# An antibody Fv against a glycine cleavage system H protein

The starting design was an antibody Fv set against an acidic face of the probable glycine cleavage system H protein from Natronomonas pharaonis. Every structure and binding outcome here was computed, and nothing was measured.

Target: MSFDVPADRRYLESHEWAQPDDDVVRVGITDFAQDELGDIVFVELPSVGDRIEHEAEFGVIESIKAVSDLYAPVSGEVVAVNDDLEDAPELVNDDPFGDGWLLEVEADGDDYESLLTADEYEAQIA

Starting design: VH: QVQLVQSGAEVKKPGASVKVSCKASGYTLTLSKVNWVRQAPGQGLEWMGEISSSLGTAYYDEKFQGRVTMTRDTSISTAYMELSRLRSDDTAVYYCARKELSILSNEIYWGQGTTVTVSS VL: DIQMTQSPSFLSASVGDRVTITCRASQSIKRRLAWYQQKPEKAPKRLIYKGRWLDSGVPSRFSGSGSGTEFTLTISSLQPEDFATYYCQQKSFSTSTFGQGTKLEIK

Structure prediction before any mutation:
Amino acid sequence: MSFDVPADRRYLESHEWAQPDDDVVRVGITDFAQDELGDIVFVELPSVGDRIEHEAEFGVIESIKAVSDLYAPVSGEVVAVNDDLEDAPELVNDDPFGDGWLLEVEADGDDYESLLTADEYEAQIA
Amino acid sequence: QVQLVQSGAEVKKPGASVKVSCKASGYTLTLSKVNWVRQAPGQGLEWMGEISSSLGTAYYDEKFQGRVTMTRDTSISTAYMELSRLRSDDTAVYYCARKELSILSNEIYWGQGTTVTVSS
Amino acid sequence: DIQMTQSPSFLSASVGDRVTITCRASQSIKRRLAWYQQKPEKAPKRLIYKGRWLDSGVPSRFSGSGSGTEFTLTISSLQPEDFATYYCQQKSFSTSTFGQGTKLEIK
């Protein structure tokens, strides 16, 4: 069984992804992580205007069997959060790289370049 | 299985410094944080600070700011806590606790503790 | 800084009793609270994290509840091995605070 690992983004060892798009970076969790967690029932996210820091907790994700902290792949100011996850947290399971996104940040450092490439992350979960 | 082994007991005089080590063995993630917690005889647990293994960034409780330094050497999977200008009320057992940073784990591992006695 | 206050400081109980320990935070910590058990001359052992989630291998007689500023640890039917000191701990980004502890003794 293989998991999708898109090459258009980079990955934190803790299973979050960061996808740059112009001056913002979109953040979510991987297909591997959602599969291991099981059915997602709740996601706690920061508010627009909050700051998150590279490798620091920014939120919480809860499945039917586990609860975990979410760790920031990049530092920056939160400019958007996925409000759909309040009513439909299963989007994280169904479309982890698309509609299951968590938040967007205006990144203010070079942390993205330190993240794992898709090939490096794929080797980690092999 | 991660195991944390701390350095041995220390006896120090007031005014001296002590440096306690905390070595992780087994499978470890590089993305982790090490907390230091102490406990004086007959007293409760007291958080001293934490250090990021990957970044080396440390945060200290205000009580210890200016006297404590936390460092690590990732090549040997070891964290250190140094407390300077020791006083008799620094007599305590010093613990390290390591949390791996992963969505898929909430594991926390504790060292066995290091007894530091400060007496004249 | 966030202060954590436990009550009671001491509790005397018999095997089979239901026991409740309370922890109050000086400001909201949402669900970022852990419960620890410590026996003499041993490192603390985490029982519960994130307010109510049991650590692996912790008996189901232990449960946690609460959010915001008030949290409880409940032992539904006390066993001989449960006589210990219990601590709550809050953890924020850069700081952490333990409660002062609750010593649970056999009556």
């Amino acid at each position: 069984m293989s998991f999708d690992v898109p090459a258009d983004r980079r990955y934190l060892e803790s299973h979050e992804w960061a996808q740059p798009d112009d001056d913002v970076v979109r953040v979510g969790i991987t297909d591997f992580a959602q599969d291991e967690l099981g059915d997602i029932v709740f996601v706690e996210l920061p508010s627009v205007g909050d700051r998150i820091e590279h490798e620091a907790e920014f939120g919480v994700i809860e499945s039917i069997k586990a609860v975990s902290d979410l760790y920031a792949p990049v530092s920056g100011e939160v400019v958007a959060v996925n409000d759909d996850l309040e009513d439909a947290p299963e989007l994280v399971n169904d479309d982890p790289f698309g509609d299951g996104w968590l938040l967007e940040v205006e990144a203010d450092g070079d942390d993205y370049e330190s993240l794992l490439t898709a090939d490096e992350y794929e080797a980690q979960i092999a | 299985q991660v195991q944390l082994v701390q350095s041995g007991a220390e006896v120090k005089k007031p005014g001296a410094s002590v440096k306690v080590s905390c070595k992780a063995s087994g499978y470890t993630l590089t993305l982790s944080k090490v907390n230091w917690v102490r406990q004086a005889p007959g007293q409760g647990l007291e958080w001293m600070g934490e250090i990021s293994s990957s970044l080396g960034t440390a945060y200290y409780d205000e009580k210890f700011q200016g006297r404590v330094t936390m460092t690590r050497d990732t090549s040997i999977s070891t964290a250190y806590m140094e407390l300077s200008r020791l006083r008799s009320d620094d007599t305590a057992v010093y613990y390290c606790a390591r949390k791996e940073l992963s969505i898929l784990s909430n594991e926390i591992y504790w060292g066995q503790g290091t007894t530091v006695t400060v007496s004249s | 800084d966030i202060q954590m206050t436990q009550s009671p400081s001491f509790l005397s109980a018999s095997v089979g009793d239901r026991v409740t320990i309370t922890c109050r935070a000086s400001q909201s910590i949402k669900r970022r609270l852990a419960w620890y058990q410590q026996k003499p001359e041993k490192a603390p052992k985490r029982l519960i994290y994130k307010g109510r989630w049991l650590d692996s291998g912790v008996p189901s007689r232990f449960s946690g509840s609460g959010s915001g500023t008030e949290f409880t640890l409940t032992i539904s039917s006390l066993q001989p091995e449960d006589f210990a000191t219990y601590y709550c701990q809050q953890k924020s980004f850069s700081t952490s605070t333990f409660g002062q502890g609750t010593k649970l003794e056999i009556k």

H: and L: mark the antibody's heavy and light chains, and unprefixed residues belong to the target. Numbering is sequential along each chain.

In CDR-H3, H:Ile103 and H:Leu104 lay in a largely hydrophobic patch that included His15, Ile29, Phe32, Leu37 and Leu70. CDR-H1 and CDR-H2 met Glu55. Basic light-chain residues paired with Glu44, Glu62 and Asp69, while L:Trp53 covered Ala66 and Val67.

## CDR-H3 and its neighboring loops

The first step, H:Ser102→Asn with L:Phe93→Val, was predicted to improve binding and became the running best. The asparagine, like the serine, only grazed Ser14, His15 and Tyr71, and the smaller valine in CDR-L3 loosened the contact with Ala56. H:Leu101 gained packing against Glu55, but the contacts gave no clear explanation.

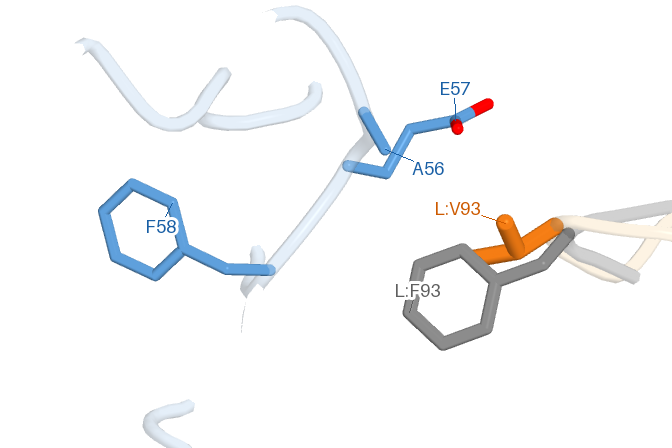
L:Phe93→Val beside Ala56, Glu57 and Phe58, with the old side chain gray, the new one orange and target residues blue. The close-ups each come from a single predicted structure, whose polar contacts are dashed; the text goes by what most predictions agree on, which may be fewer bonds.

H:Leu31→Arg, H:Leu101→Ile and H:Asn102→Asp left predicted binding about the same and were not kept. The arginine formed salt bridges with Glu13 and Glu55, where leucine had offered packing. Elsewhere H:Glu50 approached Glu57, and repulsion may have offset the gain.

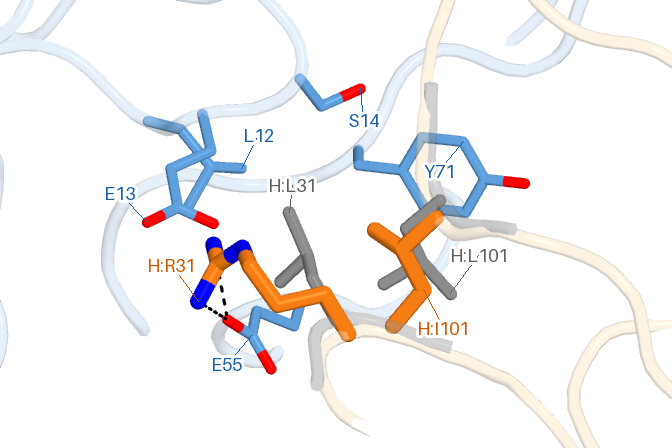
H:Leu31→Arg and H:Leu101→Ile with Glu13, Glu55 and Tyr71.

Combining H:Ser53→Asp with H:Leu101→Ile and H:Asn102→Asp also tied with the running best, which stayed in place. H:Asp53 made no lasting contact. The isoleucine kept Tyr71 but lost Glu55, while H:Asp102 gained a backbone hydrogen bond to Ser14.

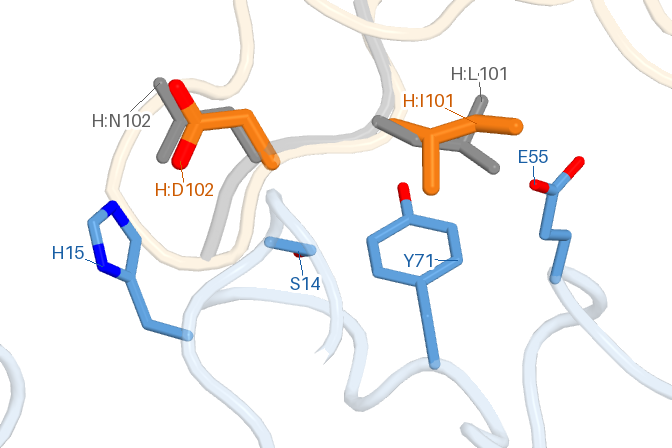
H:Leu101→Ile and H:Asn102→Asp with Ser14, Glu55 and Tyr71.

H:Lys33→Tyr, H:Leu101→Ile and L:Thr95→Ser were slightly favored by the calculation, and all were carried forward. Where lysine had only brushed the target, tyrosine hydrogen-bonded to the backbone of Glu55. The isoleucine again kept Tyr71, L:Ser95 stayed off the interface, and CDR-H3 gained backbone bonds to Ser14. These bonds may have helped, though no mutation was isolated.

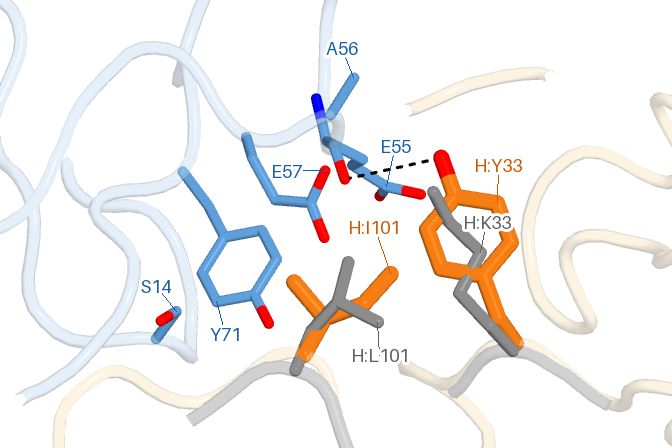
H:Leu101→Ile and H:Lys33→Tyr with Glu55, Ala56 and Tyr71.

H:Leu31→Arg, H:Asn102→Asp, H:Glu107→Ala and L:Val93→Ile made a poorer predicted binder. The arginine paired with Glu13, the isoleucine met Glu57, and the alanine remained out of contact. However, H:Asp102 and H:Ile103 lost their backbone bonds to Ser14, suggesting a less securely seated loop.

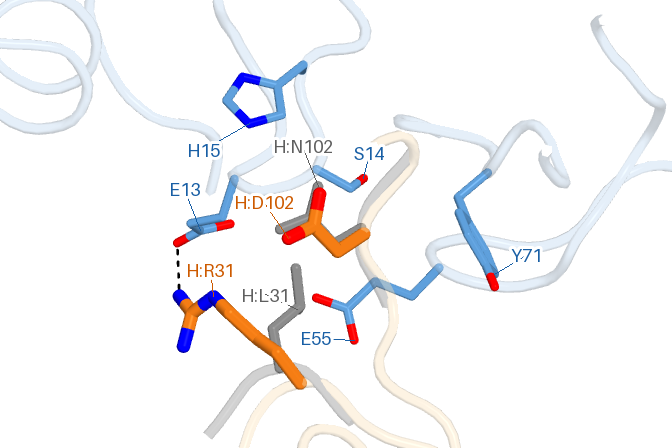
H:Leu31→Arg and H:Asn102→Asp with Glu13, Ser14 and His15.

## CDR-H2 and Glu55

The step comprising H:Ser54→Asn, H:Glu100→Asp and L:Arg52→Tyr was predicted to impair binding. The asparagine added packing against Glu55, and the aspartate's backbone bonded to Tyr71. Tyrosine reduced the Glu62 salt bridge to a hydrogen bond, and H:Asn102 released Ser14, losses that together may have outweighed the gains.

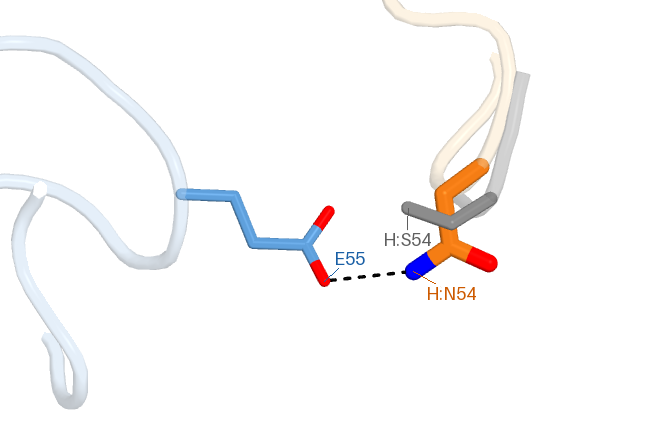
H:Ser54→Asn beside Glu55.

H:Ser54→His with H:Leu55→Thr made little predicted difference and was set aside. Histidine kept the hydrogen bond to Glu55 and added packing, while the shorter threonine drew back from the target's His54 and Glu55, plausibly an even trade.

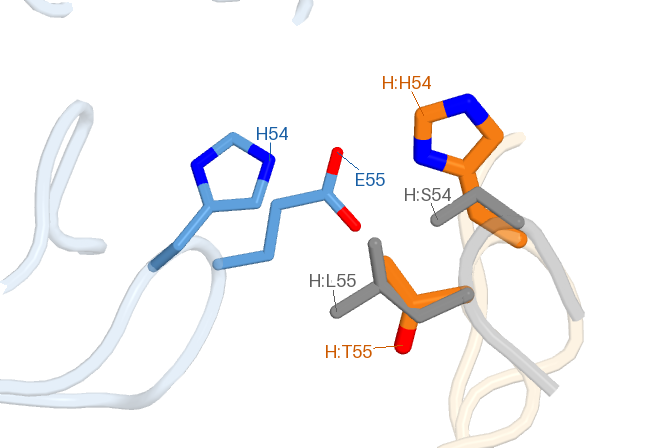
H:Leu55→Thr and H:Ser54→His beside the target's His54 and Glu55.

## The CDR-H3 tip and its surroundings

The calculation slightly disfavored H:Leu31→His, H:Asn102→Asp and H:Asn106→Thr. Histidine hydrogen-bonded to Glu13 and Glu55, and aspartate kept the Ser14 bond. Threonine, perhaps too short, lost asparagine's bond to the Val67 backbone, and H:Ile103 lost Ile29 and part of its hold on Ser14.

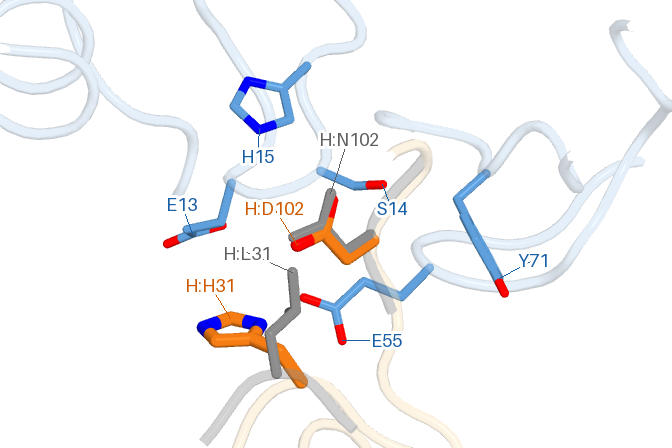
H:Leu31→His and H:Asn102→Asp with Glu13, Ser14 and Glu55.

H:Leu31→Asn, H:Ile103→Tyr, H:Leu104→Met and L:Trp53→His gave a far poorer predicted binder. The complex could not be placed reliably, so the new contacts were unknown. All the original residues had supplied packing, and a bulky tyrosine may have fitted badly in isoleucine's place, but the cause could not be isolated.

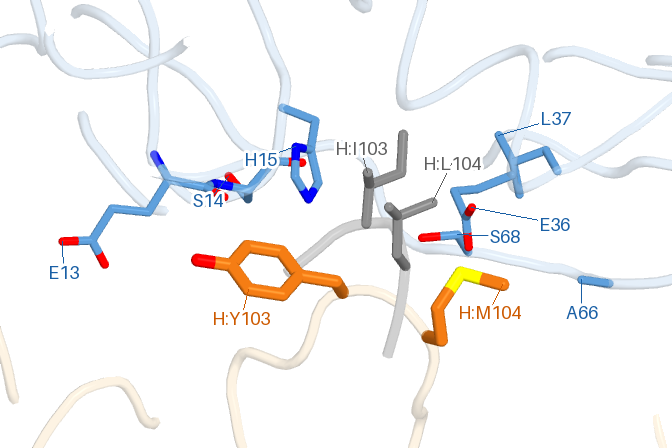
H:Ile103→Tyr and H:Leu104→Met with Ser14, His15, Glu36 and Leu37.

Together, H:Leu31→His, H:Glu100→Tyr, H:Leu104→Met and H:Asn106→Met were predicted to impair binding greatly. Histidine again bonded to Glu13 and Glu55, and tyrosine merely skimmed Tyr71. H:Met104 lost Leu37, while H:Met106, lacking an amide, exchanged the Val67 bond for packing against Ser68 and Asp69. Bonds to Ser14 also went, suggesting that the loop fitted less well.

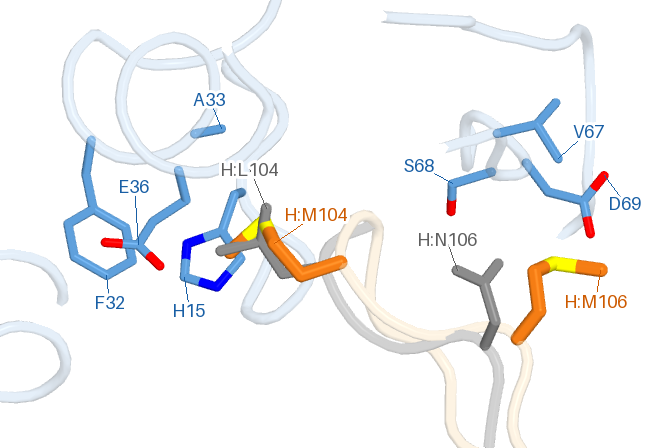
H:Leu104→Met and H:Asn106→Met with His15, Phe32, Val67 and Ser68.

H:Leu31→Arg, H:Ser32→Pro, H:Asn102→Asp and L:Ser94→Gly were strongly disfavored by the calculation. Arginine paired with Glu55, but H:Tyr33 lost its bond there and CDR-H3 lost bonds to Ser14. Neither proline nor glycine held the target, though either could have altered its loop's shape or flexibility.

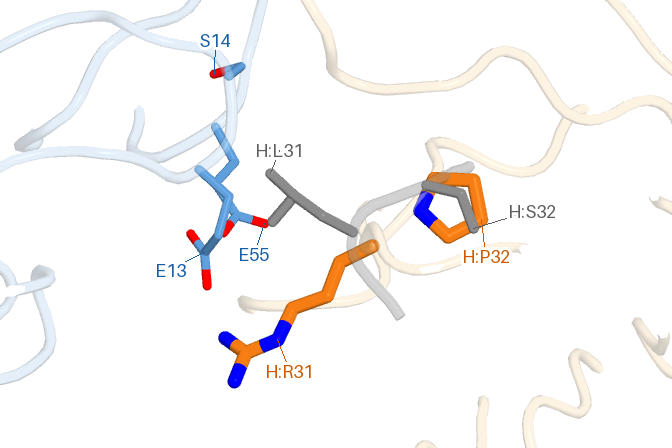
H:Leu31→Arg and H:Ser32→Pro with Glu13, Ser14 and Glu55.

With H:Leu55→His, H:Ile103→Gln, L:Arg32→Lys and L:Trp53→Tyr, the design was a far poorer predicted binder. Glutamine bonded to Ser14 and Glu16 but gave up packing against His15, Leu37, Ile61 and Leu70. Histidine and tyrosine also traded packing for hydrogen bonds, to Glu55 and Glu62 respectively, and lysine lost Glu44. New polar contacts apparently could not replace the nonpolar fit.

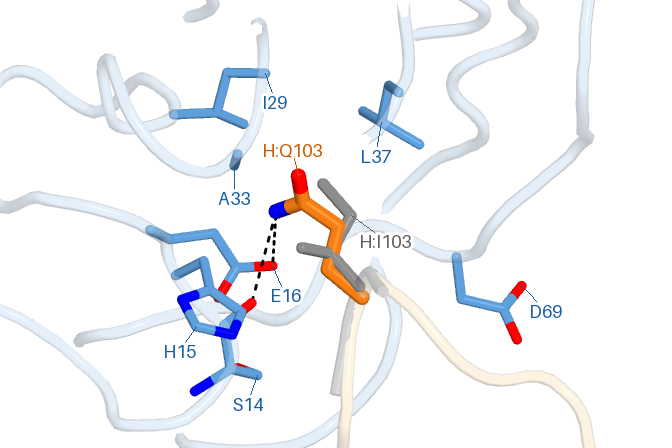
H:Ile103→Gln with Ser14, Glu16, Ile29 and Leu37.

## The acidic rim

H:Ser54→His, H:Leu55→Thr, L:Arg31→Ile and L:Arg32→Ser left predicted binding essentially unchanged and were not adopted. The heavy-chain pair behaved as before, and isoleucine only brushed Val60 and Val67. Serine gave up the Glu44 salt bridge, which therefore seemed dispensable.

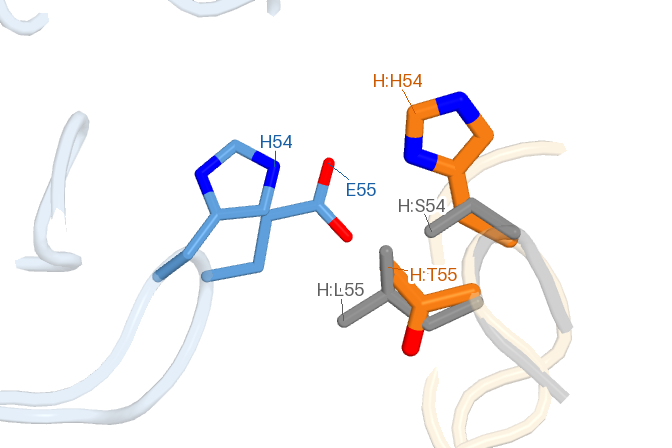
H:Leu55→Thr and H:Ser54→His with the target's His54 and Glu55.

The calculation was indifferent to H:Leu31→Arg, H:Ser52→Asn, H:Ala58→Thr and H:Asn102→Asp, so the running best stood. Arginine bridged to Glu13 and Glu55, asparagine reached Glu55, and threonine stayed clear. Lost bonds from H:Ser54 to Glu55 and from CDR-H3 to Ser14 may have balanced these gains.

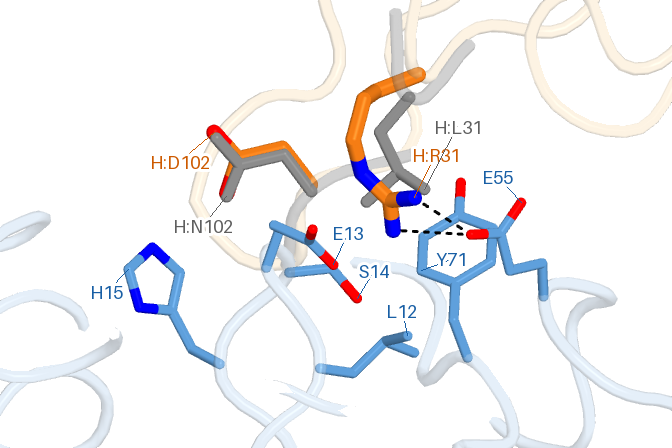
H:Leu31→Arg and H:Asn102→Asp with Glu13, Ser14 and Glu55.

H:Leu29→Ser, H:Ser52→Asn, H:Ser54→His and H:Leu55→Thr produced a better predicted binder, the new running best. Asparagine and histidine both hydrogen-bonded to Glu55, threonine drew back, and serine made no lasting contact. The Ser14 bonds survived, and the light chain gained contacts with Phe42, Glu44 and Glu57. The CDR-H2 mutations had appeared in earlier ties, so their combination, or an indirect effect of H:Ser29, may have mattered.

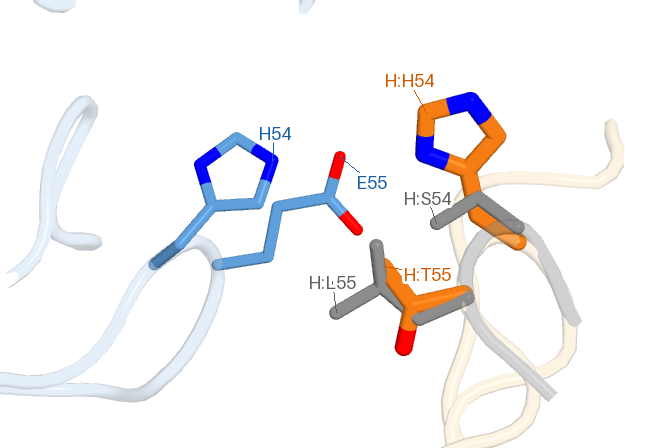
H:Leu55→Thr and H:Ser54→His next to the target's His54 and Glu55.

H:Tyr33→Arg, H:His54→Ser, H:Asn102→Asp and H:Glu107→Phe were predicted to impair binding. Arginine gained a salt bridge with Glu57, aspartate kept Ser14, and phenylalanine found no partner. Both rings that had rested against Glu55 were gone, as was the bridge from H:Lys99 to Asp69, which may explain the decline.

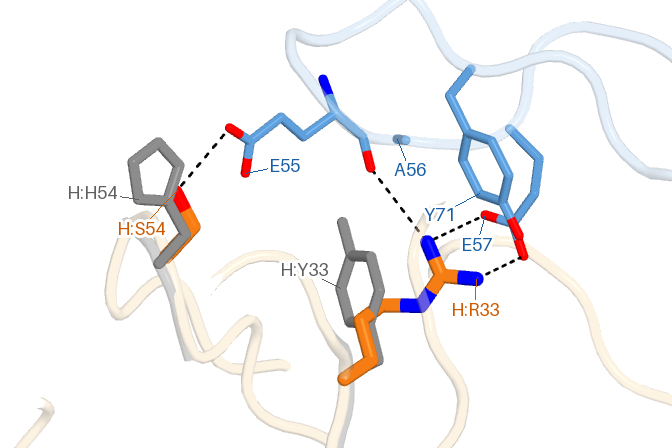
H:Tyr33→Arg and H:His54→Ser with Glu55, Ala56 and Glu57.

In the light chain, L:Arg31→Met, L:Lys50→Arg, L:Arg52→Gln and L:Val93→Lys were neutral in the calculation and were not kept. The bridges to Glu62 disappeared, L:Arg50 preserved the one to Asp69, and L:Lys93 left Glu57 for the backbone of Arg51. New bonds from H:Thr30 to Glu13 may have compensated.

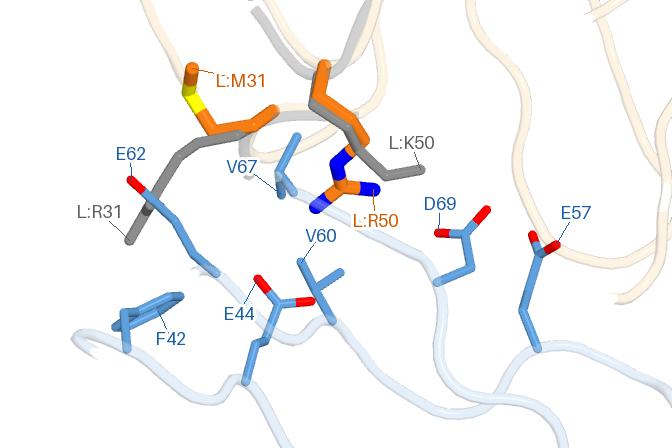
L:Lys50→Arg and L:Arg31→Met with Phe42, Glu62, Val67 and Asp69.

H:Tyr33→Lys, H:Asn102→Asp, L:Lys91→His and L:Val93→Ile gave a comparable predicted binder that did not displace the running best. Lysine swapped tyrosine's Glu55 contacts for a salt bridge with Glu57, perhaps a fair exchange. Isoleucine lay against Ala56 and Glu57, while the aspartate and histidine kept their predecessors' contacts.

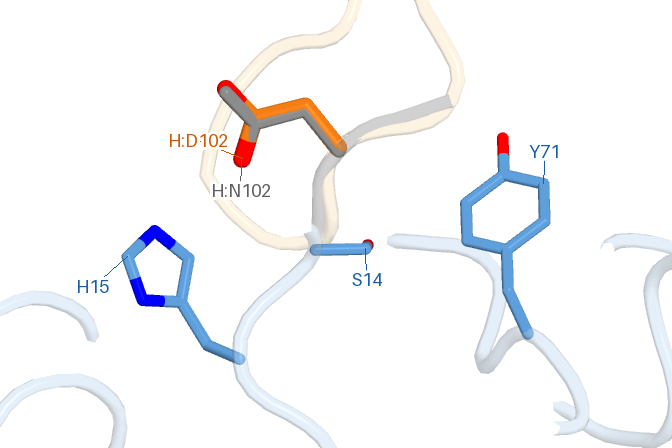
H:Asn102→Asp with Ser14, His15 and Tyr71.

H:Thr55→Leu with L:Arg32→Ser scarcely moved predicted binding and was not retained. Leucine restored packing against the target's His54 and Glu55, while serine removed the Glu44 bridge, again with no net cost.

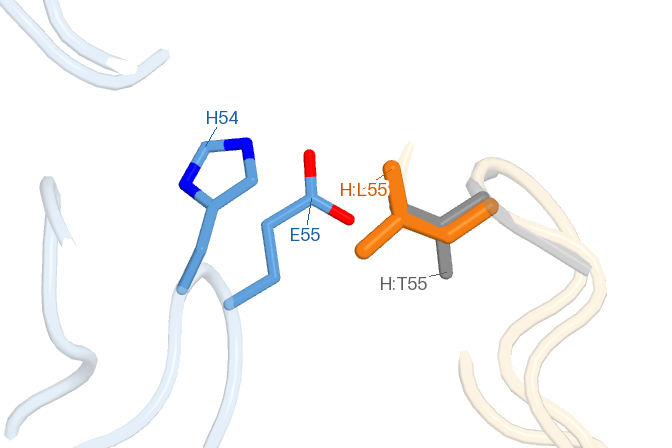
H:Thr55→Leu beside the target's His54 and Glu55.

## The whole interface

The overall best came from step fifteen and was a far better predicted binder than the start. It carried H:Leu29→Ser, H:Lys33→Tyr, H:Ser52→Asn, H:Ser54→His, H:Leu55→Thr, H:Leu101→Ile, H:Ser102→Asn, L:Phe93→Val and L:Thr95→Ser.

Final design: VH: QVQLVQSGAEVKKPGASVKVSCKASGYTSTLSYVNWVRQAPGQGLEWMGEINSHTGTAYYDEKFQGRVTMTRDTSISTAYMELSRLRSDDTAVYYCARKEINILSNEIYWGQGTTVTVSS VL: DIQMTQSPSFLSASVGDRVTITCRASQSIKRRLAWYQQKPEKAPKRLIYKGRWLDSGVPSRFSGSGSGTEFTLTISSLQPEDFATYYCQQKSVSSSTFGQGTKLEIK

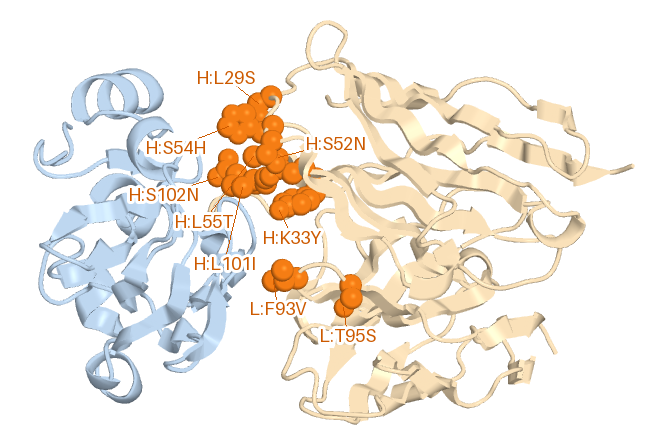
The final complex, with the target pale blue, the binder pale orange and side chains that differ from the start as orange spheres.

The predictions favored aliphatic side chains, H:Ile103 and H:Leu104, in the hydrophobic patch, supported by backbone bonds to Ser14 and the amide of H:Asn106 at Val67. Around Glu55 they favored hydrogen-bond donors, as in the combination of H:Tyr33, H:Asn52 and H:His54. The favored designs also kept basic H:Lys99 and L:Lys50 near Asp69 and the broad ring of L:Trp53 over Val67, whereas the bridges to Glu44 and Glu62 appeared replaceable.

The calculations argued against combinations that put aromatic, polar or more flexible residues at the CDR-H3 tip, replaced H:Asn106, or introduced proline and glycine into neighboring loops. No step that replaced H:Leu31 or introduced H:Asp102 was favored. Although mutations always came in groups, the pattern suggested that this acidic target rewarded a well-seated hydrophobic loop more than extra salt bridges.